# Redesigning a minibinder against MraZ

The target is the transcriptional regulator MraZ from Bacteroidales.

Target sequence: MVRFYGTASGKVDDKGRIVLPAAFRDAMVRGGAENMTLIVKMNVQQCCIDLFPAEEWERRSEKVLDNIDPELNAGDAMFWTKYNDGVSTLVPDGKLGRLSIPSELLASAGITKEVVFGGVGYKLQIWNPETRKASLLSEEEFKQTALRLSERK

Starting minibinder: GLSEEEEKAIKQDKLAKILTYLTNYMIDKLEKEFKEKGIEVKDVEAALQENPDTNEPKMVAIFVKVKGGIHLFLYDKEELKKELEEMEAQ

This is the structural model for those sequences.
Amino acid sequence: MVRFYGTASGKVDDKGRIVLPAAFRDAMVRGGAENMTLIVKMNVQQCCIDLFPAEEWERRSEKVLDNIDPELNAGDAMFWTKYNDGVSTLVPDGKLGRLSIPSELLASAGITKEVVFGGVGYKLQIWNPETRKASLLSEEEFKQTALRLSERK
Amino acid sequence: GLSEEEEKAIKQDKLAKILTYLTNYMIDKLEKEFKEKGIEVKDVEAALQENPDTNEPKMVAIFVKVKGGIHLFLYDKEELKKELEEMEAQ
Repeated sequence: MVRFYGTASGKVDDKGRIVLPAAFRDAMVRGGAENMTLIVKMNVQQCCIDLFPAEEWERRSEKVLDNIDPELNAGDAMFWTKYNDGVSTLVPDGKLGRLSIPSELLASAGITKEVVFGGVGYKLQIWNPETRKASLLSEEEFKQTALRLSERK
Repeated sequence: GLSEEEEKAIKQDKLAKILTYLTNYMIDKLEKEFKEKGIEVKDVEAALQENPDTNEPKMVAIFVKVKGGIHLFLYDKEELKKELEEMEAQ
């Protein structure tokens, strides 16, 4: 299973591409990814860009689909269309493993040149550096949140 | 020679690899301990907190989900250092 942890800096090149850090490419190989395909979409909280291993995205999409019926419920059909809207498929290219991120996503995330990749386990995120720094919890906030989540049923 | 930007990127890449390996090592160790106690693990999730300026790890939380609830394991910077030393000794 592919897992991403840690943080790495990067830059958008003159052609709008970003090198996937080798640590995260290695994580895909070590996690047994069938191929290097990544699913790219705007994060639900719209602060960053999400990158999912294709297999992980499929698993999560199947869980969502199992809980709706787009063929029998018009609301579910509209939801499912929106859930898949704006999702792109990327494969790192070349020797360095460059990602051609859609310019629309870069703009929505406030990214012009500098980026930070952050691993969050099952997916990878691409952030504007200042936005990511502003979003971090203090150490005490992190501890209290973790304790609260561990108490959920 | 390498530029400052290239050196920073290489250092951060090495740190991301180390954190990935360490977190997976810690997860595997916990899963093994639960299995040895006869406790079925349904899922394991981890969350990491890093220093935004250096990318150094400050804390890791590991959530081990079992039938009866969730067990939380918190690792501060010093505990992570111990875990890293243990992993490297193998």

All structures and outcomes here are computed predictions, untested by experiment.

## Step 1: A46G

Introducing A46G into the binder leaves its predicted affinity essentially unchanged. Ala46, on the binder's first strand, rests against target Tyr5; glycine makes a backbone hydrogen bond there instead, while binder Asn24 and Ile27 pick up target Arg3. These gains may simply offset the lost methyl group. The starting design remains the current lead.

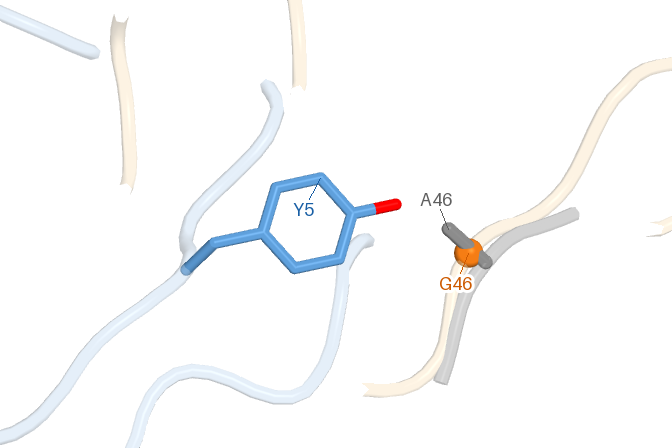
A46G beside target Tyr5, with the old side chain gray, the new residue orange and the target blue. These views use one predicted model apiece and draw its polar contacts as dashes; a bond that most other predictions lack is treated as absent in the text.

## Step 2: Q49M

The Q49M variant's predicted affinity rises above the current lead's. On the first strand, Gln49 hydrogen-bonds to the target backbone at Leu137 and Ser138 and touches Phe142. Methionine gives up those bonds to lie along target Ser138, Glu139 and Phe142, suggesting that this patch prefers nonpolar packing. Binder Glu45 also gains a salt bridge to target Arg60. The change is kept.

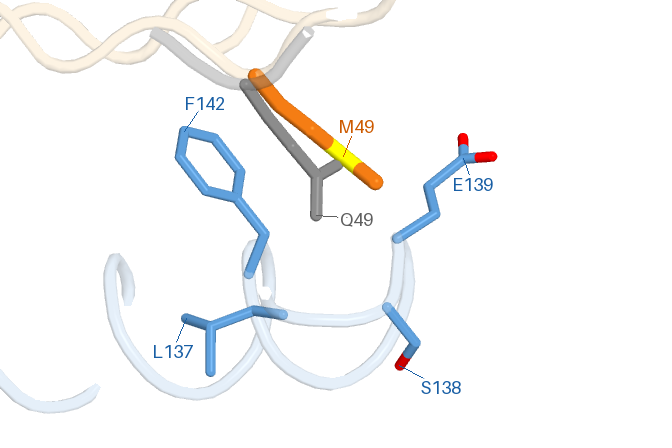
Q49M with target Leu137, Ser138, Glu139 and Phe142.

## Step 3: A16P

The modelled effect of A16P on binding is a large reduction. Ala16, in the binder's first helix, nestles against target Gly6 and Phe24, whereas the variant cannot be placed reliably. Proline lacks an amide hydrogen and probably distorts the helix. Alanine stays.

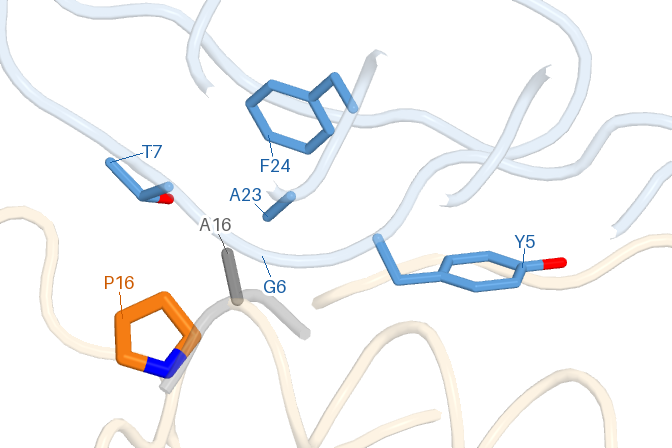
A16P superimposed on the earlier pose, near target Tyr5, Gly6 and Phe24.

## Step 4: E45R

With E45R in place, the target is predicted to be engaged far more weakly than by the current lead. The first strand's salt bridge to target Arg60 gives way to neighboring positive charges. Repulsion replacing attraction is the likely cause, and Glu45 is retained.

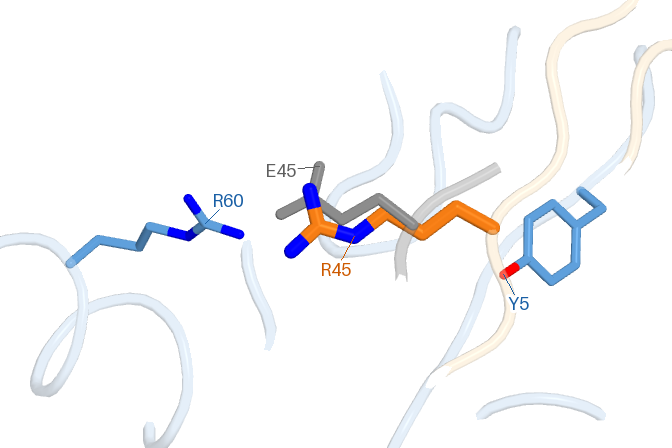
E45R with target Tyr5 and Arg60.

## Step 5: A46G

If A46G is introduced now, alongside Met49, binding is expected to weaken. Packing against target Tyr5 again becomes a backbone hydrogen bond, and binder Glu50 gains a bond to the backbone of target Thr7. The gains at target Arg3 do not recur, perhaps leaving the lost methyl uncompensated. The change is dropped.

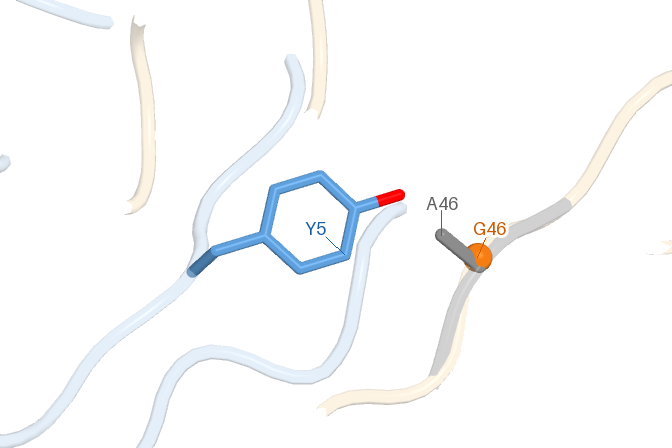
A46G next to target Tyr5.

## Step 6: D13W

Following D13W, the modelled complex shows severely impaired binding. Asp13, in the first helix, touches target Ala22 and Ala23 and hydrogen-bonds to their backbone, at a helix start where negative charge is generally welcome. Tryptophan instead contacts target Val19 and Pro21 and bonds to the Ser9 backbone.

Binder Asn24 reaches target Arg30, but binder Ala16 loses its packing and Glu45 its salt bridge, suggesting that the bulky ring displaces the binder. Asp13 stays.

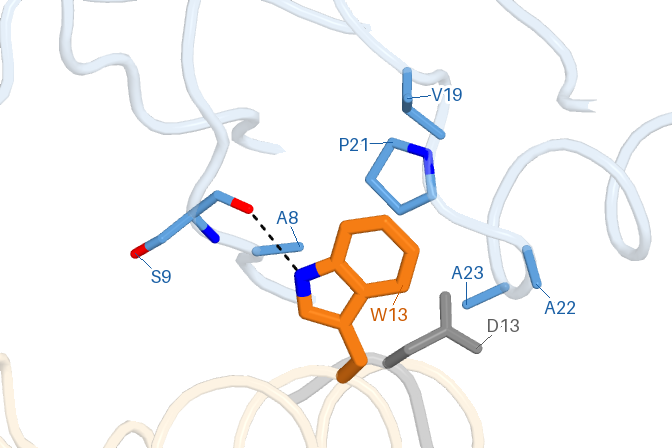
D13W among target Ser9, Val19, Pro21, Ala22 and Ala23.

## Step 7: A61L

Introducing A61L decreases the computed affinity. On the second strand, leucine keeps alanine's contact with target Phe142 and adds Ala146. However, binder Met49, Pro52 and Phe63 lose touch with target Ser138, Leu136 and Ser150, respectively. The larger side chain seems to wedge the sheet away from the target, and it is not kept.

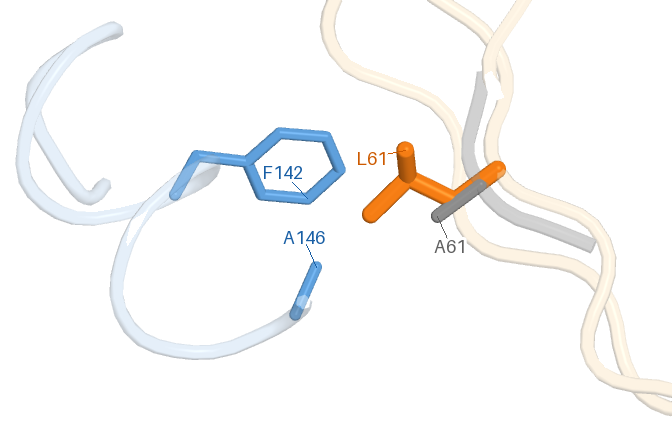
A61L with target Phe142 and Ala146.

## Step 8: N24F

The N24F variant's predicted affinity sinks below the current lead's. Asn24, in the first helix, only grazes target Arg3 and Tyr5; phenylalanine packs against both and Arg30. Binder Asp28 and Leu74 also gain contacts with target Arg30 and Lys143, respectively.

Earlier in the helix, though, binder Gln12 and Asp13 lose bonds to the backbone of target Ser9 and Ala23, and binder Ala16 leaves target Gly6. Tightening one end may loosen the other. Asn24 remains.

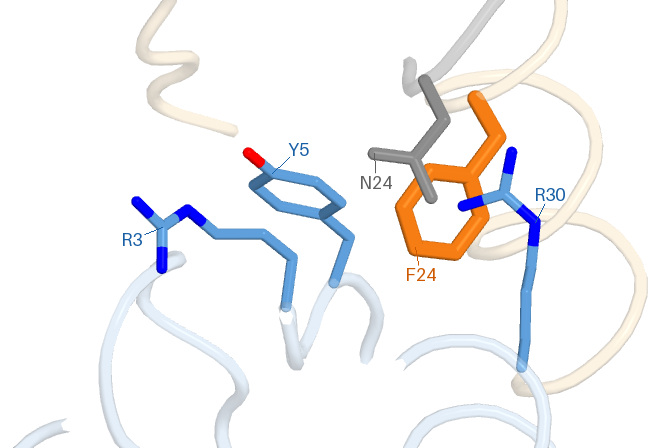
N24F with target Arg3, Tyr5 and Arg30.

## Step 9: F63Y

The predicted effect of F63Y, judged against the current lead, is a reduction in binding. Either ring on the second strand lies against target Ala146, Leu149 and Ser150, so the contacts do not explain the loss. Phe63 stays.

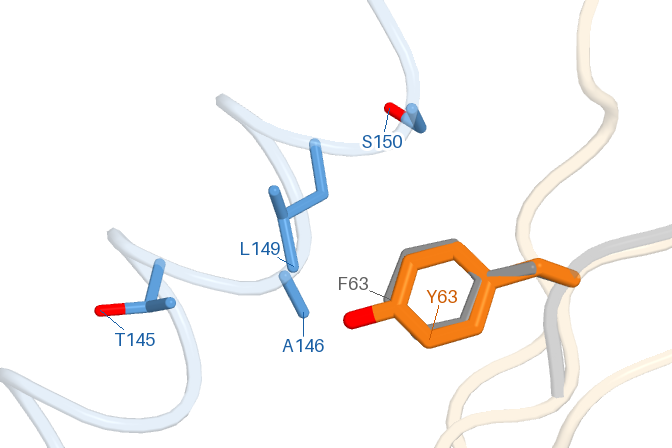
F63Y with target Thr145, Ala146, Leu149 and Ser150.

## Step 10: N55Q/L72E

With N55Q/L72E in place, modelled binding is far worse than the current lead's. Binder Asn55, in a loop, touches target Thr7 and bonds to its backbone, while Leu72, on the third strand, covers target Ala146, Leu147 and Ser150. The variant has no dependable docked arrangement. Forcing a charge onto that largely nonpolar patch is a plausible cause, but neither change is tested alone. Both are discarded.

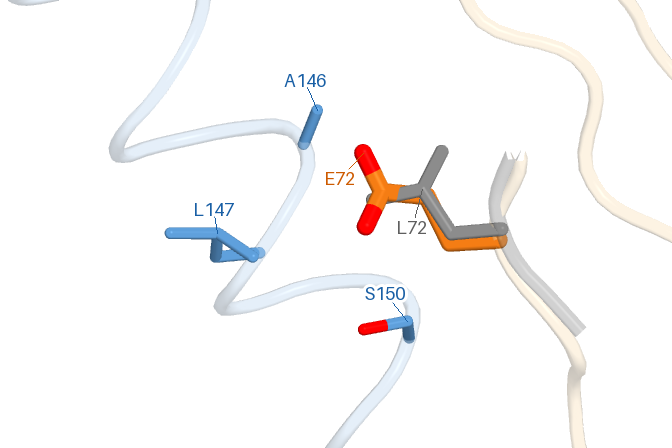
L72E with target Ala146, Leu147 and Ser150.

## Step 11: K17M/M59L

If K17M/M59L is introduced, binding is expected to improve. In the first helix, Lys17 touches target Ala23, whereas methionine covers Ala22 as well, and binder Asp13 gains target Pro21. On the second strand, Leu59 preserves methionine's contacts with target Glu139, Phe142 and Lys143. A nonpolar side chain should suit the target's alanines, although the credit cannot be assigned to either change. Both carry forward.

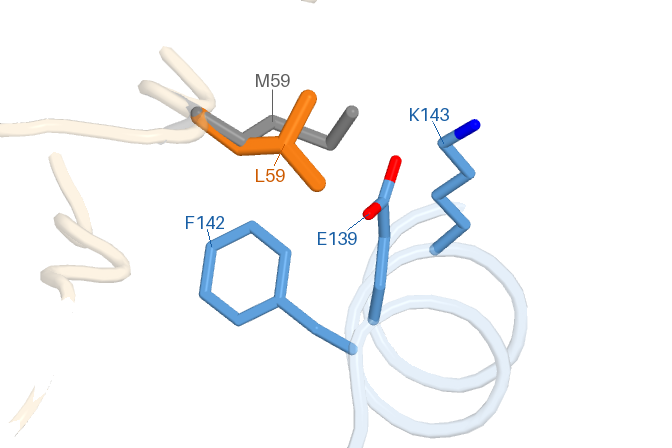
M59L with target Glu139, Phe142 and Lys143.

## Step 12: M17F/A47V

Following M17F/A47V, the computed complex shows impaired binding. Phe17 retains target Ala22 and Ala23 and adds Asp26, while Val47, on the first strand, meets target Phe142 as alanine does. Either may be too bulky, but the contacts give no clear explanation. Neither is kept.

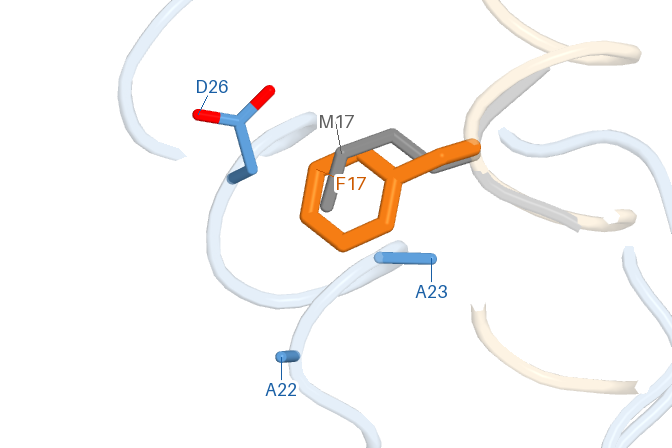
M17F with target Ala22, Ala23 and Asp26.

## Step 13: N24Q/G68Y

Introducing N24Q/G68Y lowers the predicted affinity. Asn24 brushes target Arg3 and Tyr5, and glutamine brushes only Arg3. In a binder loop, Gly68 skims target Lys153, while tyrosine finds no lasting partner. Binder Glu50 gains a bond to the backbone of target Thr7, but binder Leu19 loses target Gly6. The added bulk apparently buys little, and the pair is dropped without either being singled out.

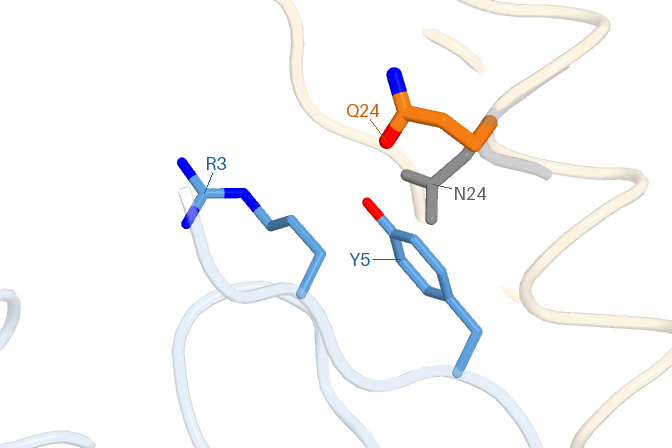
N24Q with target Arg3 and Tyr5.

## Step 14: Y21R

The Y21R variant's modelled affinity climbs above the current lead's. Tyr21, in the first helix, hydrogen-bonds to target Asp26 and Arg30 and leans on the latter. Arginine keeps that packing and forms a salt bridge with Asp26, which seems to outweigh the like charge of Arg30 nearby. Binder Asn24 also gains a bond to the backbone of target Arg3. The change is adopted.

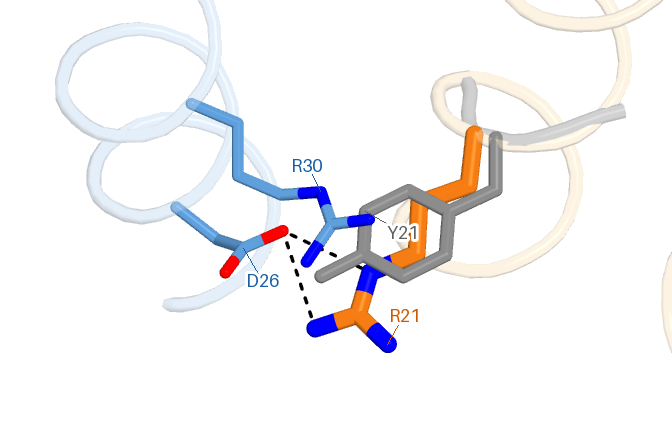
Y21R with target Asp26 and Arg30.

## Step 15: I70L

The computed effect of I70L on binding is roughly neutral. Ile70, on the third strand, rests on target Ser150; leucine makes only glancing contact with Leu149 and Ser150. This packing may contribute little, and Ile70 stays.

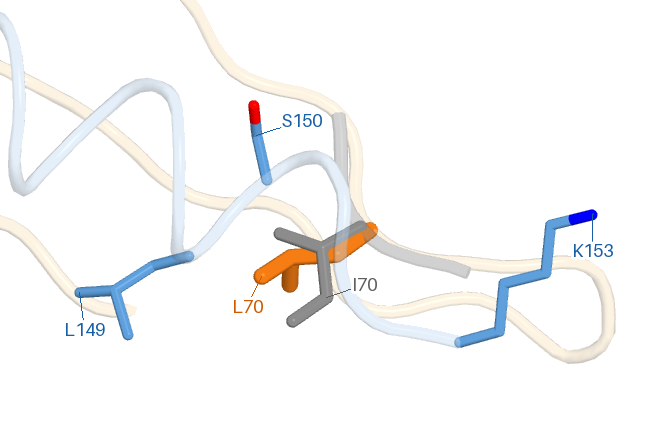
I70L with target Leu149, Ser150 and Lys153.

## Step 16: R21N

With R21N in place, the target is predicted to be held far less well than by the current lead. Asparagine hydrogen-bonds to target Arg30 but forfeits the packing there and the Asp26 salt bridge. Binder Met17 also loses target Asp26, and binder Asn24 its bond to the backbone of target Arg3. Across asparagine, tyrosine and arginine, the outcome appears to track how well Asp26 is engaged. Arg21 stays.

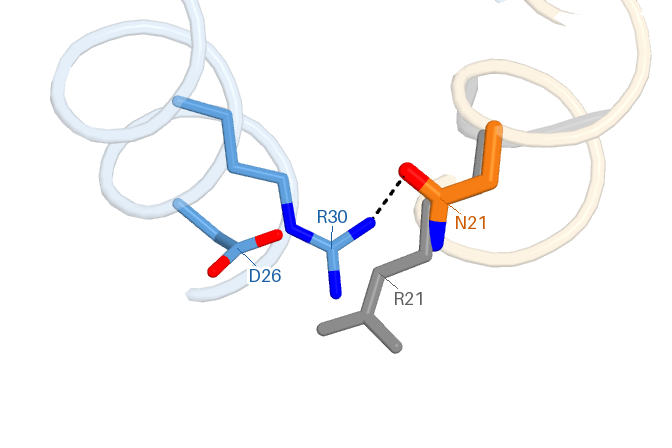
R21N with target Asp26 and Arg30.

## The final design and what MraZ wants

The best design carries K17M/Y21R/Q49M/M59L and is predicted to bind far better than the start, with a confidently modelled interface.

Final sequence: GLSEEEEKAIKQDKLAMILTRLTNYMIDKLEKEFKEKGIEVKDVEAALMENPDTNEPKLVAIFVKVKGGIHLFLYDKEELKKELEEMEAQ

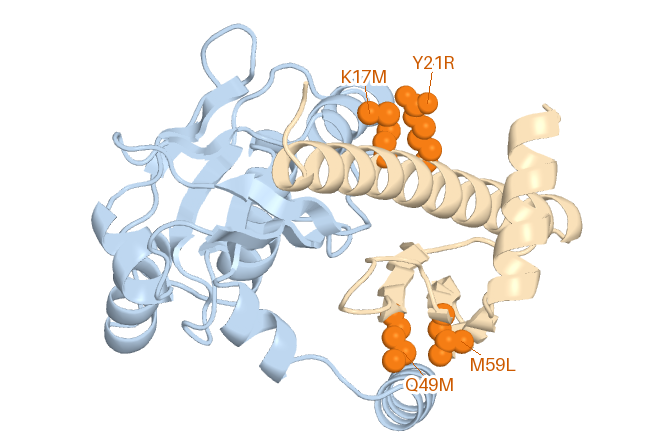
The final complex, with the target pale blue, the binder pale orange and the changed side chains as orange spheres.

Along the binder's first helix, the predictions favor aspartate at 13 against the backbone of target Ala22 and Ala23, a small, helix-friendly alanine at 16, and a long, positive side chain at 21 reaching target Asp26. Methionine at 17 is favored together with leucine at 59.

On the binder's sheet, they favor a negative charge at 45 facing target Arg60, alanine at 46 against target Tyr5, and a nonpolar face along the target helix bearing Phe142 and Ala146. That face combines Met49, Leu59, Phe63 and Leu72 with a small Ala61.

The predictions argue against proline at binder position 16, charge reversal at 45, a short neutral residue at 21 and probably a charge at 72. They also disfavor the larger side chains tried at 13, 24, 61 and 63; at the first three, new local contacts come with losses elsewhere in the interface.